Side-chain substitutions in a minibinder against dCTP deaminase

The target is dCTP deaminase: MGLKSDKWIREQSIENQMIEPFCEENIGKGVVSYGLSSYGYDIRVGCEFKIFTNIGGTVVDPKNFDEKNVVDFIGDICIVPPNSFALARTVEYFKMPHDVLAICLGKSTYARCGIIVNVTPFEPGFNGHITIEISNTTPLPAKIYANEGIAQVLFLQGDEPCETSYADKKGKYQDQEGITLPRILK

The starting design is a 68-residue minibinder: GLSEEEILAILVELGKRMWRLSAEWIAKLRNGEDARPVFRELVRVHDDLARRAEGLDRARIYAAVAAN

Predicted starting complex, target first:
């Protein structure tokens, strides 16, 4: 029960592929740190980005999302335009236990620069790469380093098994491989 | 050397250049053109700005750039 430590995270990742690829060390020299920590795991952002190109004068509607204003980019460094937004995905594929929920916090390295990483919970039973939402709140273009740390994941084990898992509900983002734009279930 | 105000003025000019380069980079990506030269210059200018900004109050830098 409660917050899971490095021992538990390691066991789940080695034995059940909870985190793949799994980095047993915490790597921090010359990079935004990633890998296993005492009570969490620092995940990496991948090299694929969807950059939003029509900010300011365009009405953004989550129920009627306009995919035409998105530019795809692949690279080791992404530059997010000022006052703009990008989507990315984790390097890691997650297989969440049915009794564990994860929360994620953007790393302070980015947050202290005015780069906000938005985190949605990893639902119990979720399988997939995690979509990373990156907001540049500054008046300058912001550099994002691919294949380096972006956020810290904390794993919370519930007191009881859930009655309906994410997979049982056929969740919108189950088994996602690439970056997924916003979806509304009909 | 340079006063804090003089450094801020340089940072504002670098910020304006980054704005132009960022816009050009996005336009080339959108149009399927070779964006690599513009991107390399954008990264270089970003790194130059970062080096010159070392030790300065980030809030002051952002306010100065946003004003222009």
């Amino acid at each position: 029960m409660g917050l899971k430590s490095d021992k538990w995270i390691r066991e789940q990742s080695i034995e059940n592929q909870m985190i793949e690829p799994f980095c047993e060390e915490n790597i921090g020299k010359g990079v935004v740190s990633y890998g296993l920590s005492s009570y969490g795991y620092d995940i990496r952002v991948g090299c694929e980005f969807k950059i939003f190109t029509n900010i300011g004068g365009t009405v953004v509607d989550p129920k009627n999302f306009d995919e035409k204003n998105v530019v795809d980019f692949i690279g080791d460094i992404c530059i997010v335009p000022p006052n703009s937004f990008a989507l990315a995905r984790t390097v890691e594929y997650f297989k969440m236990p049915h009794d564990v929920l994860a929360i994620c916090l953007g790393k302070s390295t980015y947050a202290r620069c005015g780069i906000i990483v938005n985190v949605t919970p990893f639902e119990p039973g979720f399988n997939g790469h995690i979509t990373i939402e990156i907001s540049n709140t500054t008046p300058l273009p912001a550099k994002i380093y691919a294949n380096e740390g972006i956020a810290q994941v904390l794993f919370l084990q519930g007191d009881e098994p859930c009655e309906t898992s994410y997979a049982d509900k056929k969740g919108k983002y189950q088994d996602q491989e690439g970056i997924t734009l916003p979806r509304i279930l009909k | 050397g340079l006063s804090e105000e003089e450094i801020l003025a340089i940072l504002v000019e670098l910020g304006k250049r980054m704005w132009r380069l960022s816009a050009e980079w996005i336009a080339k990506l959108r149009n399927g053109e070779d964006a690599r030269p513009v991107f390399r210059e954008l990264v270089r200018v970003h790194d130059d700005l970062a080096r010159r900004a070392e030790g300065l109050d980030r809030a002051r830098i952002y306010a100065a750039v946003a004003a222009n």

The site spans strands and loops of the target. The binder's first two helices cover a hydrophobic strand surface formed by the target's Ile51, Val71, Phe73, Ile77 and Ile79, with Lys143 nearby. Its first and third helices meet a target loop carrying Pro139, Leu140 and Pro141. All structures and binding outcomes here come from computation, and none has been measured. Each trial alters the working design, meaning the best one so far.

1. V43F, in the binder's second helix, is predicted to strongly disfavor binding. Val43 only grazes the target's Lys143, and with phenylalanine there the model finds no reliable bound arrangement. A rigid aromatic ring may be too bulky for this spot, so the starting design remains the working design.

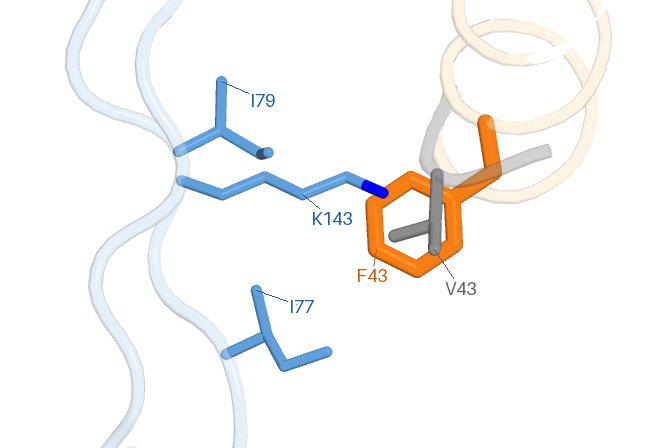
V43F beside the target's Ile77, Ile79 and Lys143, with the old side chain gray, the new one orange and target residues blue. These views use one predicted model apiece and draw its polar contacts as dashes; the text follows the consensus of the predictions, so the two can differ.

2. The predicted effect of R17E, S22L and I61V on binding, judged against the working design, is an improvement. Binder positions 17 and 61 have no consistent target contact before or after. In the first helix, Ser22 rests against the target's Pro141, whereas Leu22 meets Pro81, a plausible nonpolar match. The binder's Trp19 gains contact with Pro141 but loses its hydrogen bond to the Pro139 backbone, while its Ile26 and Leu49 leave the target's Ile51 and Leu140, respectively. No substitution can be credited individually, and all three are carried forward.

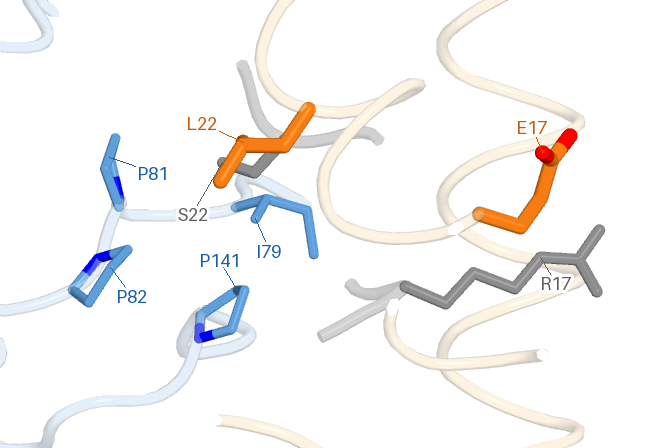
S22L and R17E, shown with the target's Ile79, Pro81, Pro82 and Pro141.

3. For R30E, the predicted binding outlook is negative. Arg30, in the first helix, lies against the target's Val71, while the glutamate variant cannot be placed on the target with confidence. A shorter, negatively charged side chain may sit poorly beside this nonpolar residue. Arginine stays.

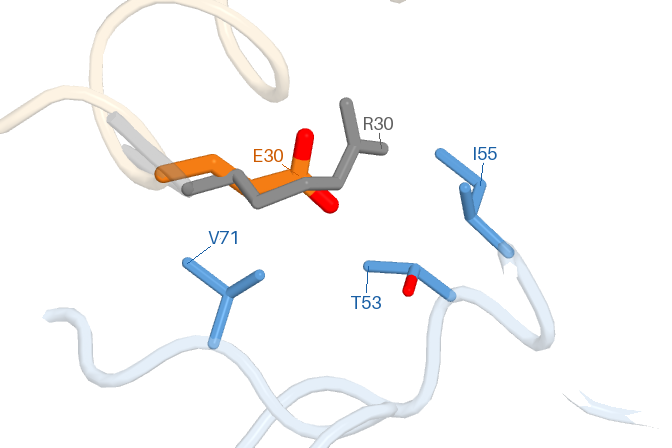
R30E near the target's Thr53, Ile55 and Val71.

4. R30L, at the same position, is predicted to disfavor binding. Leucine touches the target's Val71 just as arginine does, so the contacts do not explain the decline. A more hydrophobic side chain does not automatically help here, and the substitution is dropped.

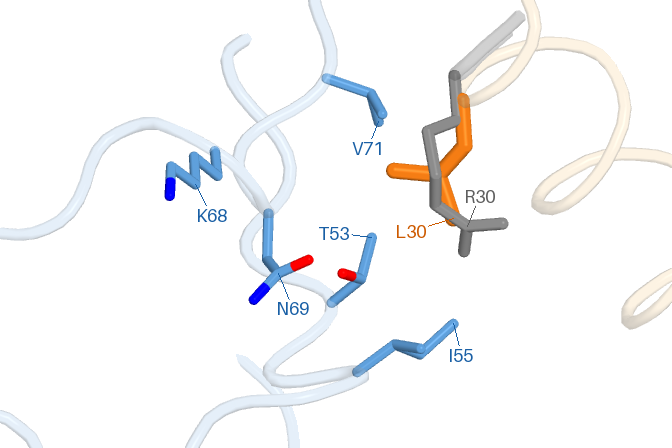
R30L with the target's Thr53, Ile55, Lys68, Asn69 and Val71.

5. The computed effect of F39H on binding is an improvement over the working design. Phe39, in the second helix, lies against the target's Phe73, Ile77 and Ile79. Histidine gives up Ile79, keeps the others and adds a hydrogen bond to the Ile77 backbone, while the binder's Val43 also comes against Ile77. The gain probably reflects a ring that can both cover nonpolar surface and satisfy a backbone polar group. His39 joins the working design.

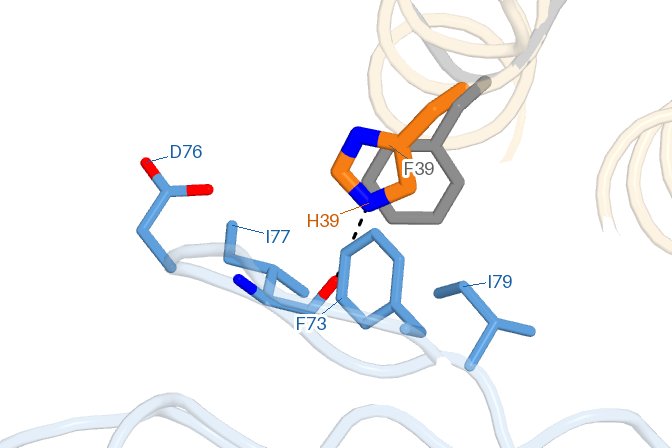
F39H among the target's Phe73, Asp76, Ile77 and Ile79.

6. With M18T, L22P and L29I together, the modelled binding outlook is strongly negative. In the working design's first helix, Met18 and Leu22 touch the target's Pro141, and Leu29 covers Val71 and Phe73. The variant has no dependable bound structure. Proline disrupts helices, and threonine and isoleucine branch close to the backbone, which helices tend to disfavor. Any of these could contribute, and none is kept.

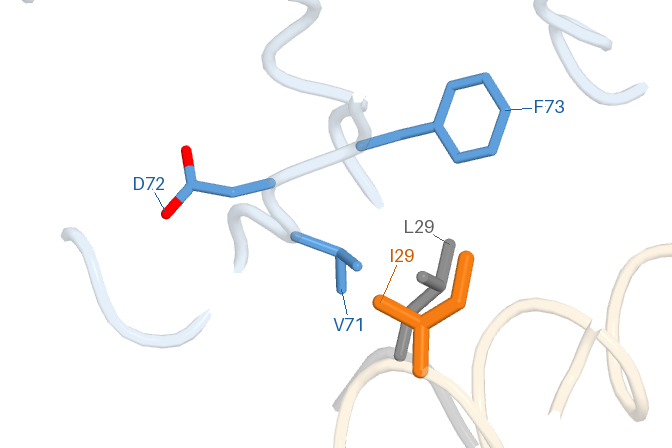
L29I beside the target's Val71, Asp72 and Phe73.

7. H39A, in the second helix, is expected to disfavor binding heavily. Alanine has neither the ring that meets the target's Phe73 and Ile77 nor the means to replace histidine's hydrogen bond to the Ile77 backbone, and no convincing complex emerges. Taken with F39H, this suggests that ring packing matters here and that hydrogen bonding adds to it. His39 is retained.

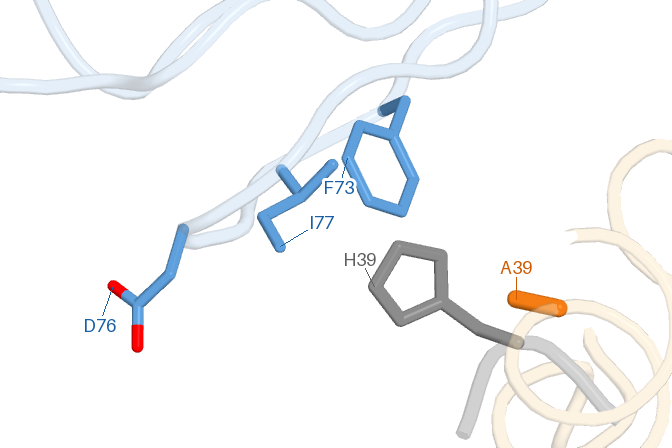
H39A facing the target's Phe73, Asp76 and Ile77.

8. Judged against the working design, the predicted effect of H46M on binding is a large improvement. His46, in the second helix, hydrogen bonds to the backbone of the target's Pro141 and touches Lys143. Methionine forfeits that bond but fits against Ile79, Pro141 and Lys143 together. Elsewhere, the binder's Arg30 loses a hydrogen bond to the target's Lys68 backbone. A flexible nonpolar chain filling the space between strand and loop appears to be worth more than these polar contacts. Met46 is carried forward.

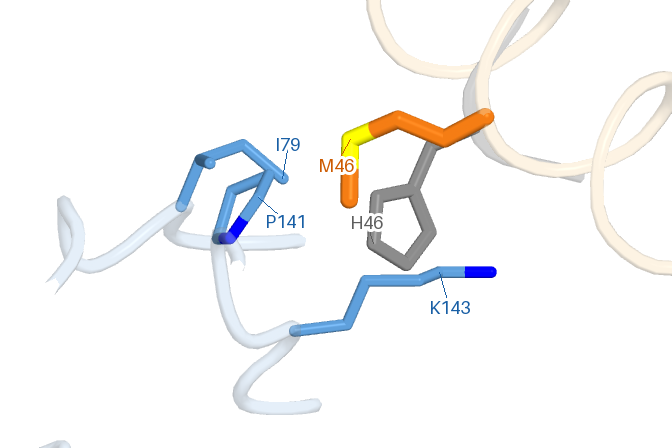
H46M between the target's Ile79, Pro141 and Lys143.

9. For G15A, the predicted binding outlook is neutral. Neither residue at this first-helix position holds a lasting contact with the target. The binder's Arg30 regains its bond to the target's Lys68 backbone, and its Trp19 loses touch with Leu140. Alanine generally stabilizes helices relative to glycine, but no binding benefit is predicted, so Gly15 stays.

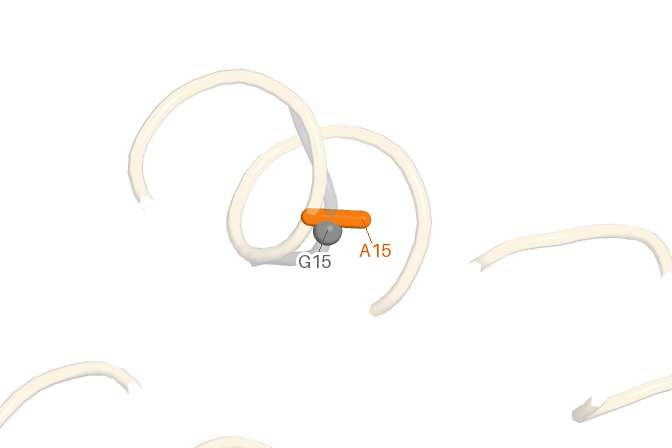
G15A, with no target residue close enough to be drawn.

10. D47E, in the second helix, has a neutral predicted influence on binding. Aspartate and glutamate both form a salt bridge with the target's Lys143, and the binder's Leu22 picks up contact with Pro141. The flexible lysine can presumably reach an acid of either length. The working design keeps Asp47.

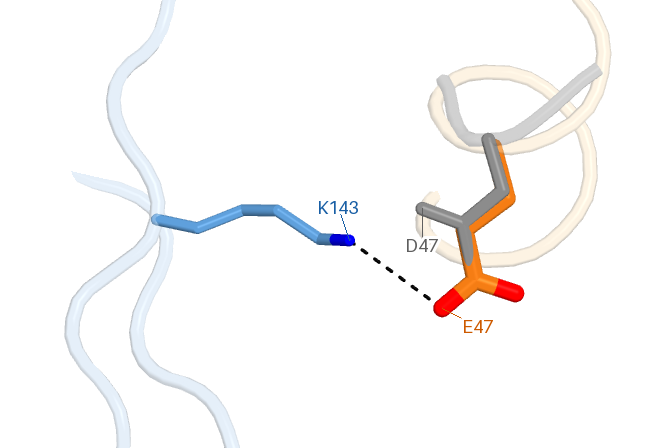
D47E opposite the target's Lys143.

11. The modelled effect of V43L, A50D and Y62F on binding, relative to the working design, is neutral. Leu43 extends valine's contact with the target's Ile77 to include Ile79, but the binder's His39 no longer packs against Ile77. Position 50 stays clear of the target as either residue. In the third helix, Phe62 covers the target's Pro139 and Leu140 as tyrosine does, hinting that the hydroxyl is dispensable. Gains and losses could be cancelling, and the set is not adopted.

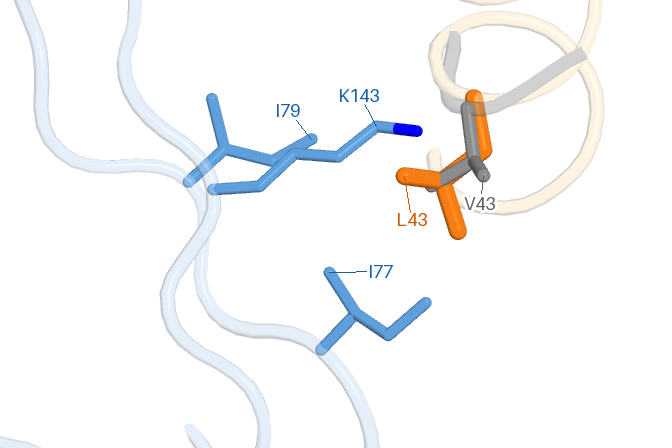
V43L near the target's Ile77, Ile79 and Lys143.

12. For L29F, the computed binding outlook is strongly negative. Phenylalanine touches the same target residues as leucine, Val71 and Phe73, so the contacts alone do not account for so large a fall. The broader, stiffer ring may fit less well between the first helix and these strand residues. Leu29 stays.

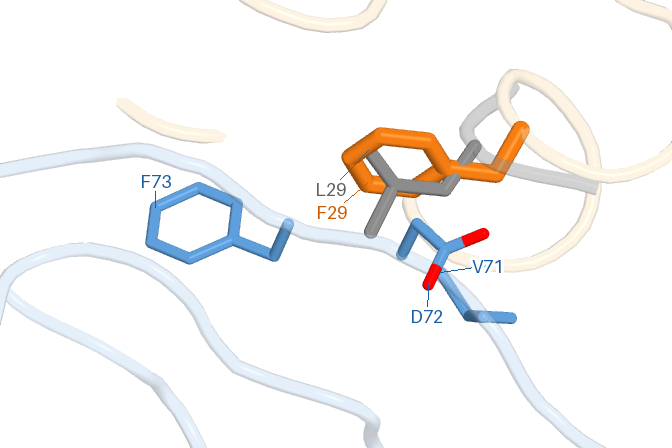
L29F against the target's Val71, Asp72 and Phe73.

13. W25R, in the first helix, is predicted to strongly disfavor binding. Trp25 spreads its rings across the target's Ile51, Phe73 and Ile79, and with arginine the binder's position on the target becomes uncertain. The likely reason is that a broad hydrophobic contact is exchanged for a charge facing an oily surface. Tryptophan is kept.

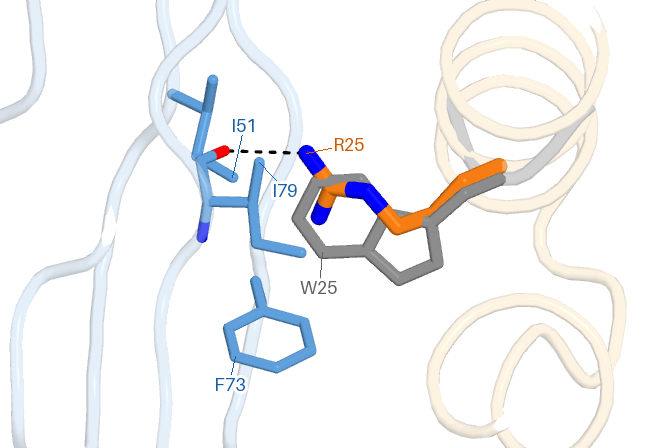
W25R over the target's Ile51, Phe73 and Ile79.

14. The expected effect of R30N, L42Y and Y62G on binding is a large reduction from the working design. Arg30 now lies against the target's Ile55 and Val71, Leu42 against Ile79, and Tyr62 against Pro139 and Leu140. The variant yields no trustworthy complex. Glycine removes a whole ring and can loosen the third helix, tyrosine may crowd position 42, and asparagine shortens position 30. Their effects cannot be separated, and all are discarded.

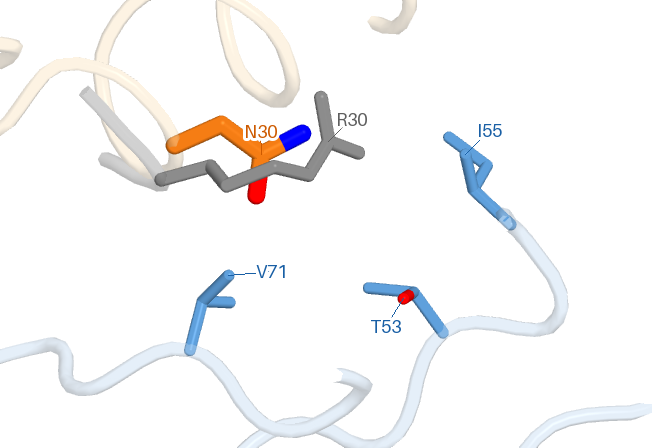
R30N near the target's Thr53, Ile55 and Val71, with the variant laid onto the earlier design's pose.

15. With R30Y, M46I and V65M, the predicted binding outlook is negative. Tyr30 preserves arginine's contacts with the target's Ile55 and Val71. Ile46 holds Ile79 and Lys143 but misses Pro141, and Met65 loses valine's faint contact with Leu140. The binder's Leu22 gains the target's Pro81, while its Trp19 and His39 lose packing against Leu140 and Ile77, respectively. Isoleucine's shorter reach could contribute, though this trial does not isolate it. The working design is unchanged.

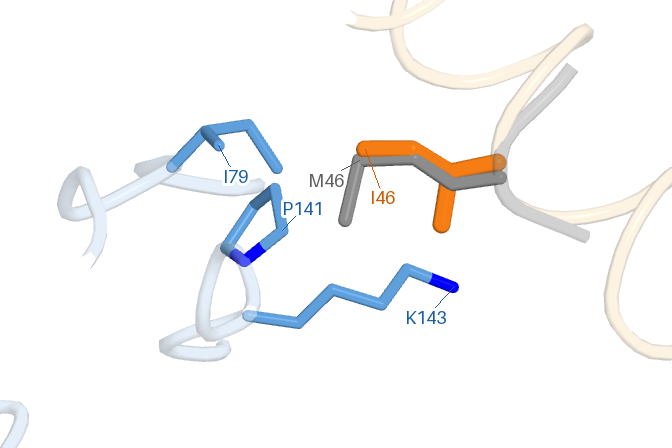
M46I with the target's Ile79, Pro141 and Lys143.

16. R30T, in the first helix, is predicted to have a neutral influence on binding. Threonine merely brushes the target's Val71, where arginine covers both Val71 and Ile55. Neither arginine's charge nor its reach therefore seems essential. The contacts leave open why threonine is tolerated when leucine, tried in an earlier working design, is not. Arg30 remains.

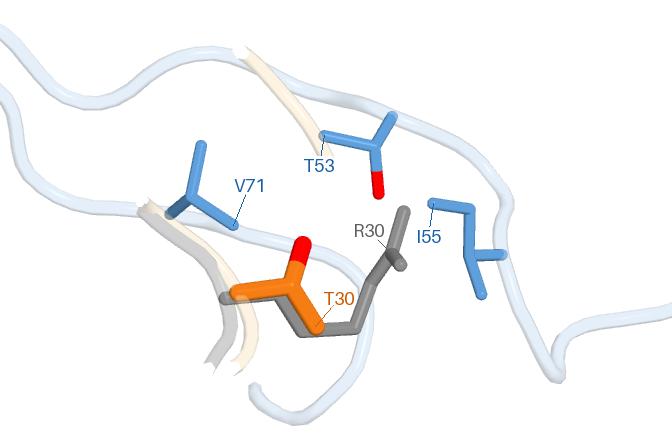
R30T beside the target's Thr53, Ile55 and Val71.

17. Against the working design, the predicted effect of L29F, R30V and D47E on binding is a large reduction. The original residues supply packing against the target's Val71, Phe73 and Ile55, plus the salt bridge to Lys143, while the variant has no well-defined placement. On its own, L29F causes a large predicted loss and D47E is neutral, so Phe29 is the likeliest cause, although Val30 may add to it. None is carried forward.

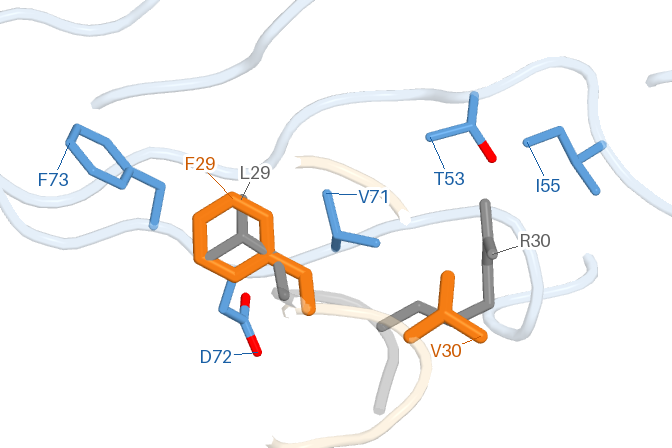
L29F and R30V near the target's Thr53, Ile55, Val71, Asp72 and Phe73, with the variant laid onto the earlier design's pose.

18. For M46F, the modelled binding outlook is negative. Phenylalanine keeps methionine's contacts with the target's Pro141 and Lys143 but loses Ile79, while the binder's Leu22 gains Pro141. Histidine also misses Ile79, which suggests that a rigid ring cannot follow this surface as methionine does. Met46 stays.

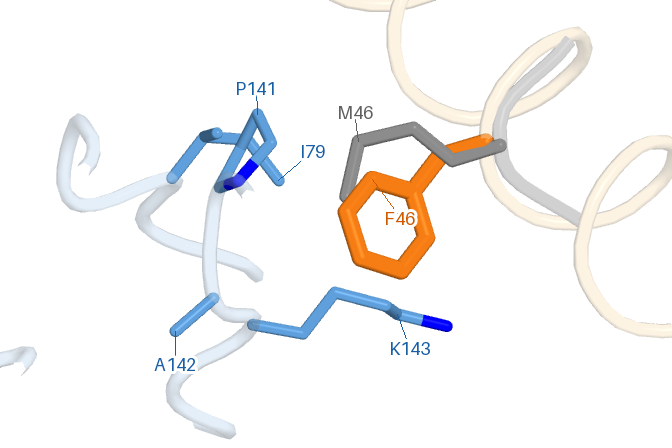
M46F among the target's Ile79, Pro141, Ala142 and Lys143.

The best design overall comes from trial 8 and carries R17E, S22L, F39H, H46M and I61V. It is predicted to bind far better than the starting design, with a confidently modelled interface.

Its sequence is: GLSEEEILAILVELGKEMWRLLAEWIAKLRNGEDARPVHRELVRVMDDLARRAEGLDRARVYAAVAAN

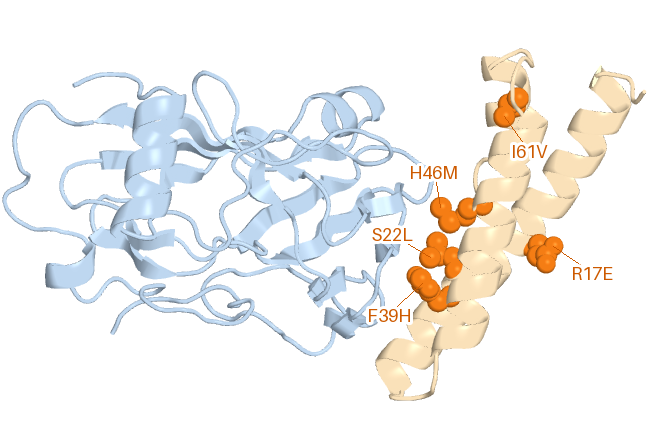
The whole final complex, with the target pale blue, the binder pale orange and the side chains that differ from the start as orange spheres.

For this target, the predictions favor close-fitting nonpolar coverage of the strand surface. On the binder, that means a broad aromatic at position 25 over the target's Ile51, Phe73 and Ile79, leucine at 29 against Val71 and Phe73, and flexible methionine at 46 spanning Ile79, Pro141 and Lys143. Position 39 does best with histidine, which combines ring packing with a hydrogen bond to the target's Ile77 backbone, and either acid serves at 47 opposite Lys143.

The binder's Met18, Trp19 and an aromatic at 62 cover the target's Pro139 to Pro141 loop, while its Ile26 and Leu42 meet Thr53 and Ile79, respectively, though none of these is tested alone. Position 30 accepts arginine or threonine. The predictions argue against phenylalanine at 29, 43 or 46, arginine at 25, alanine at 39, and glutamate or leucine at 30.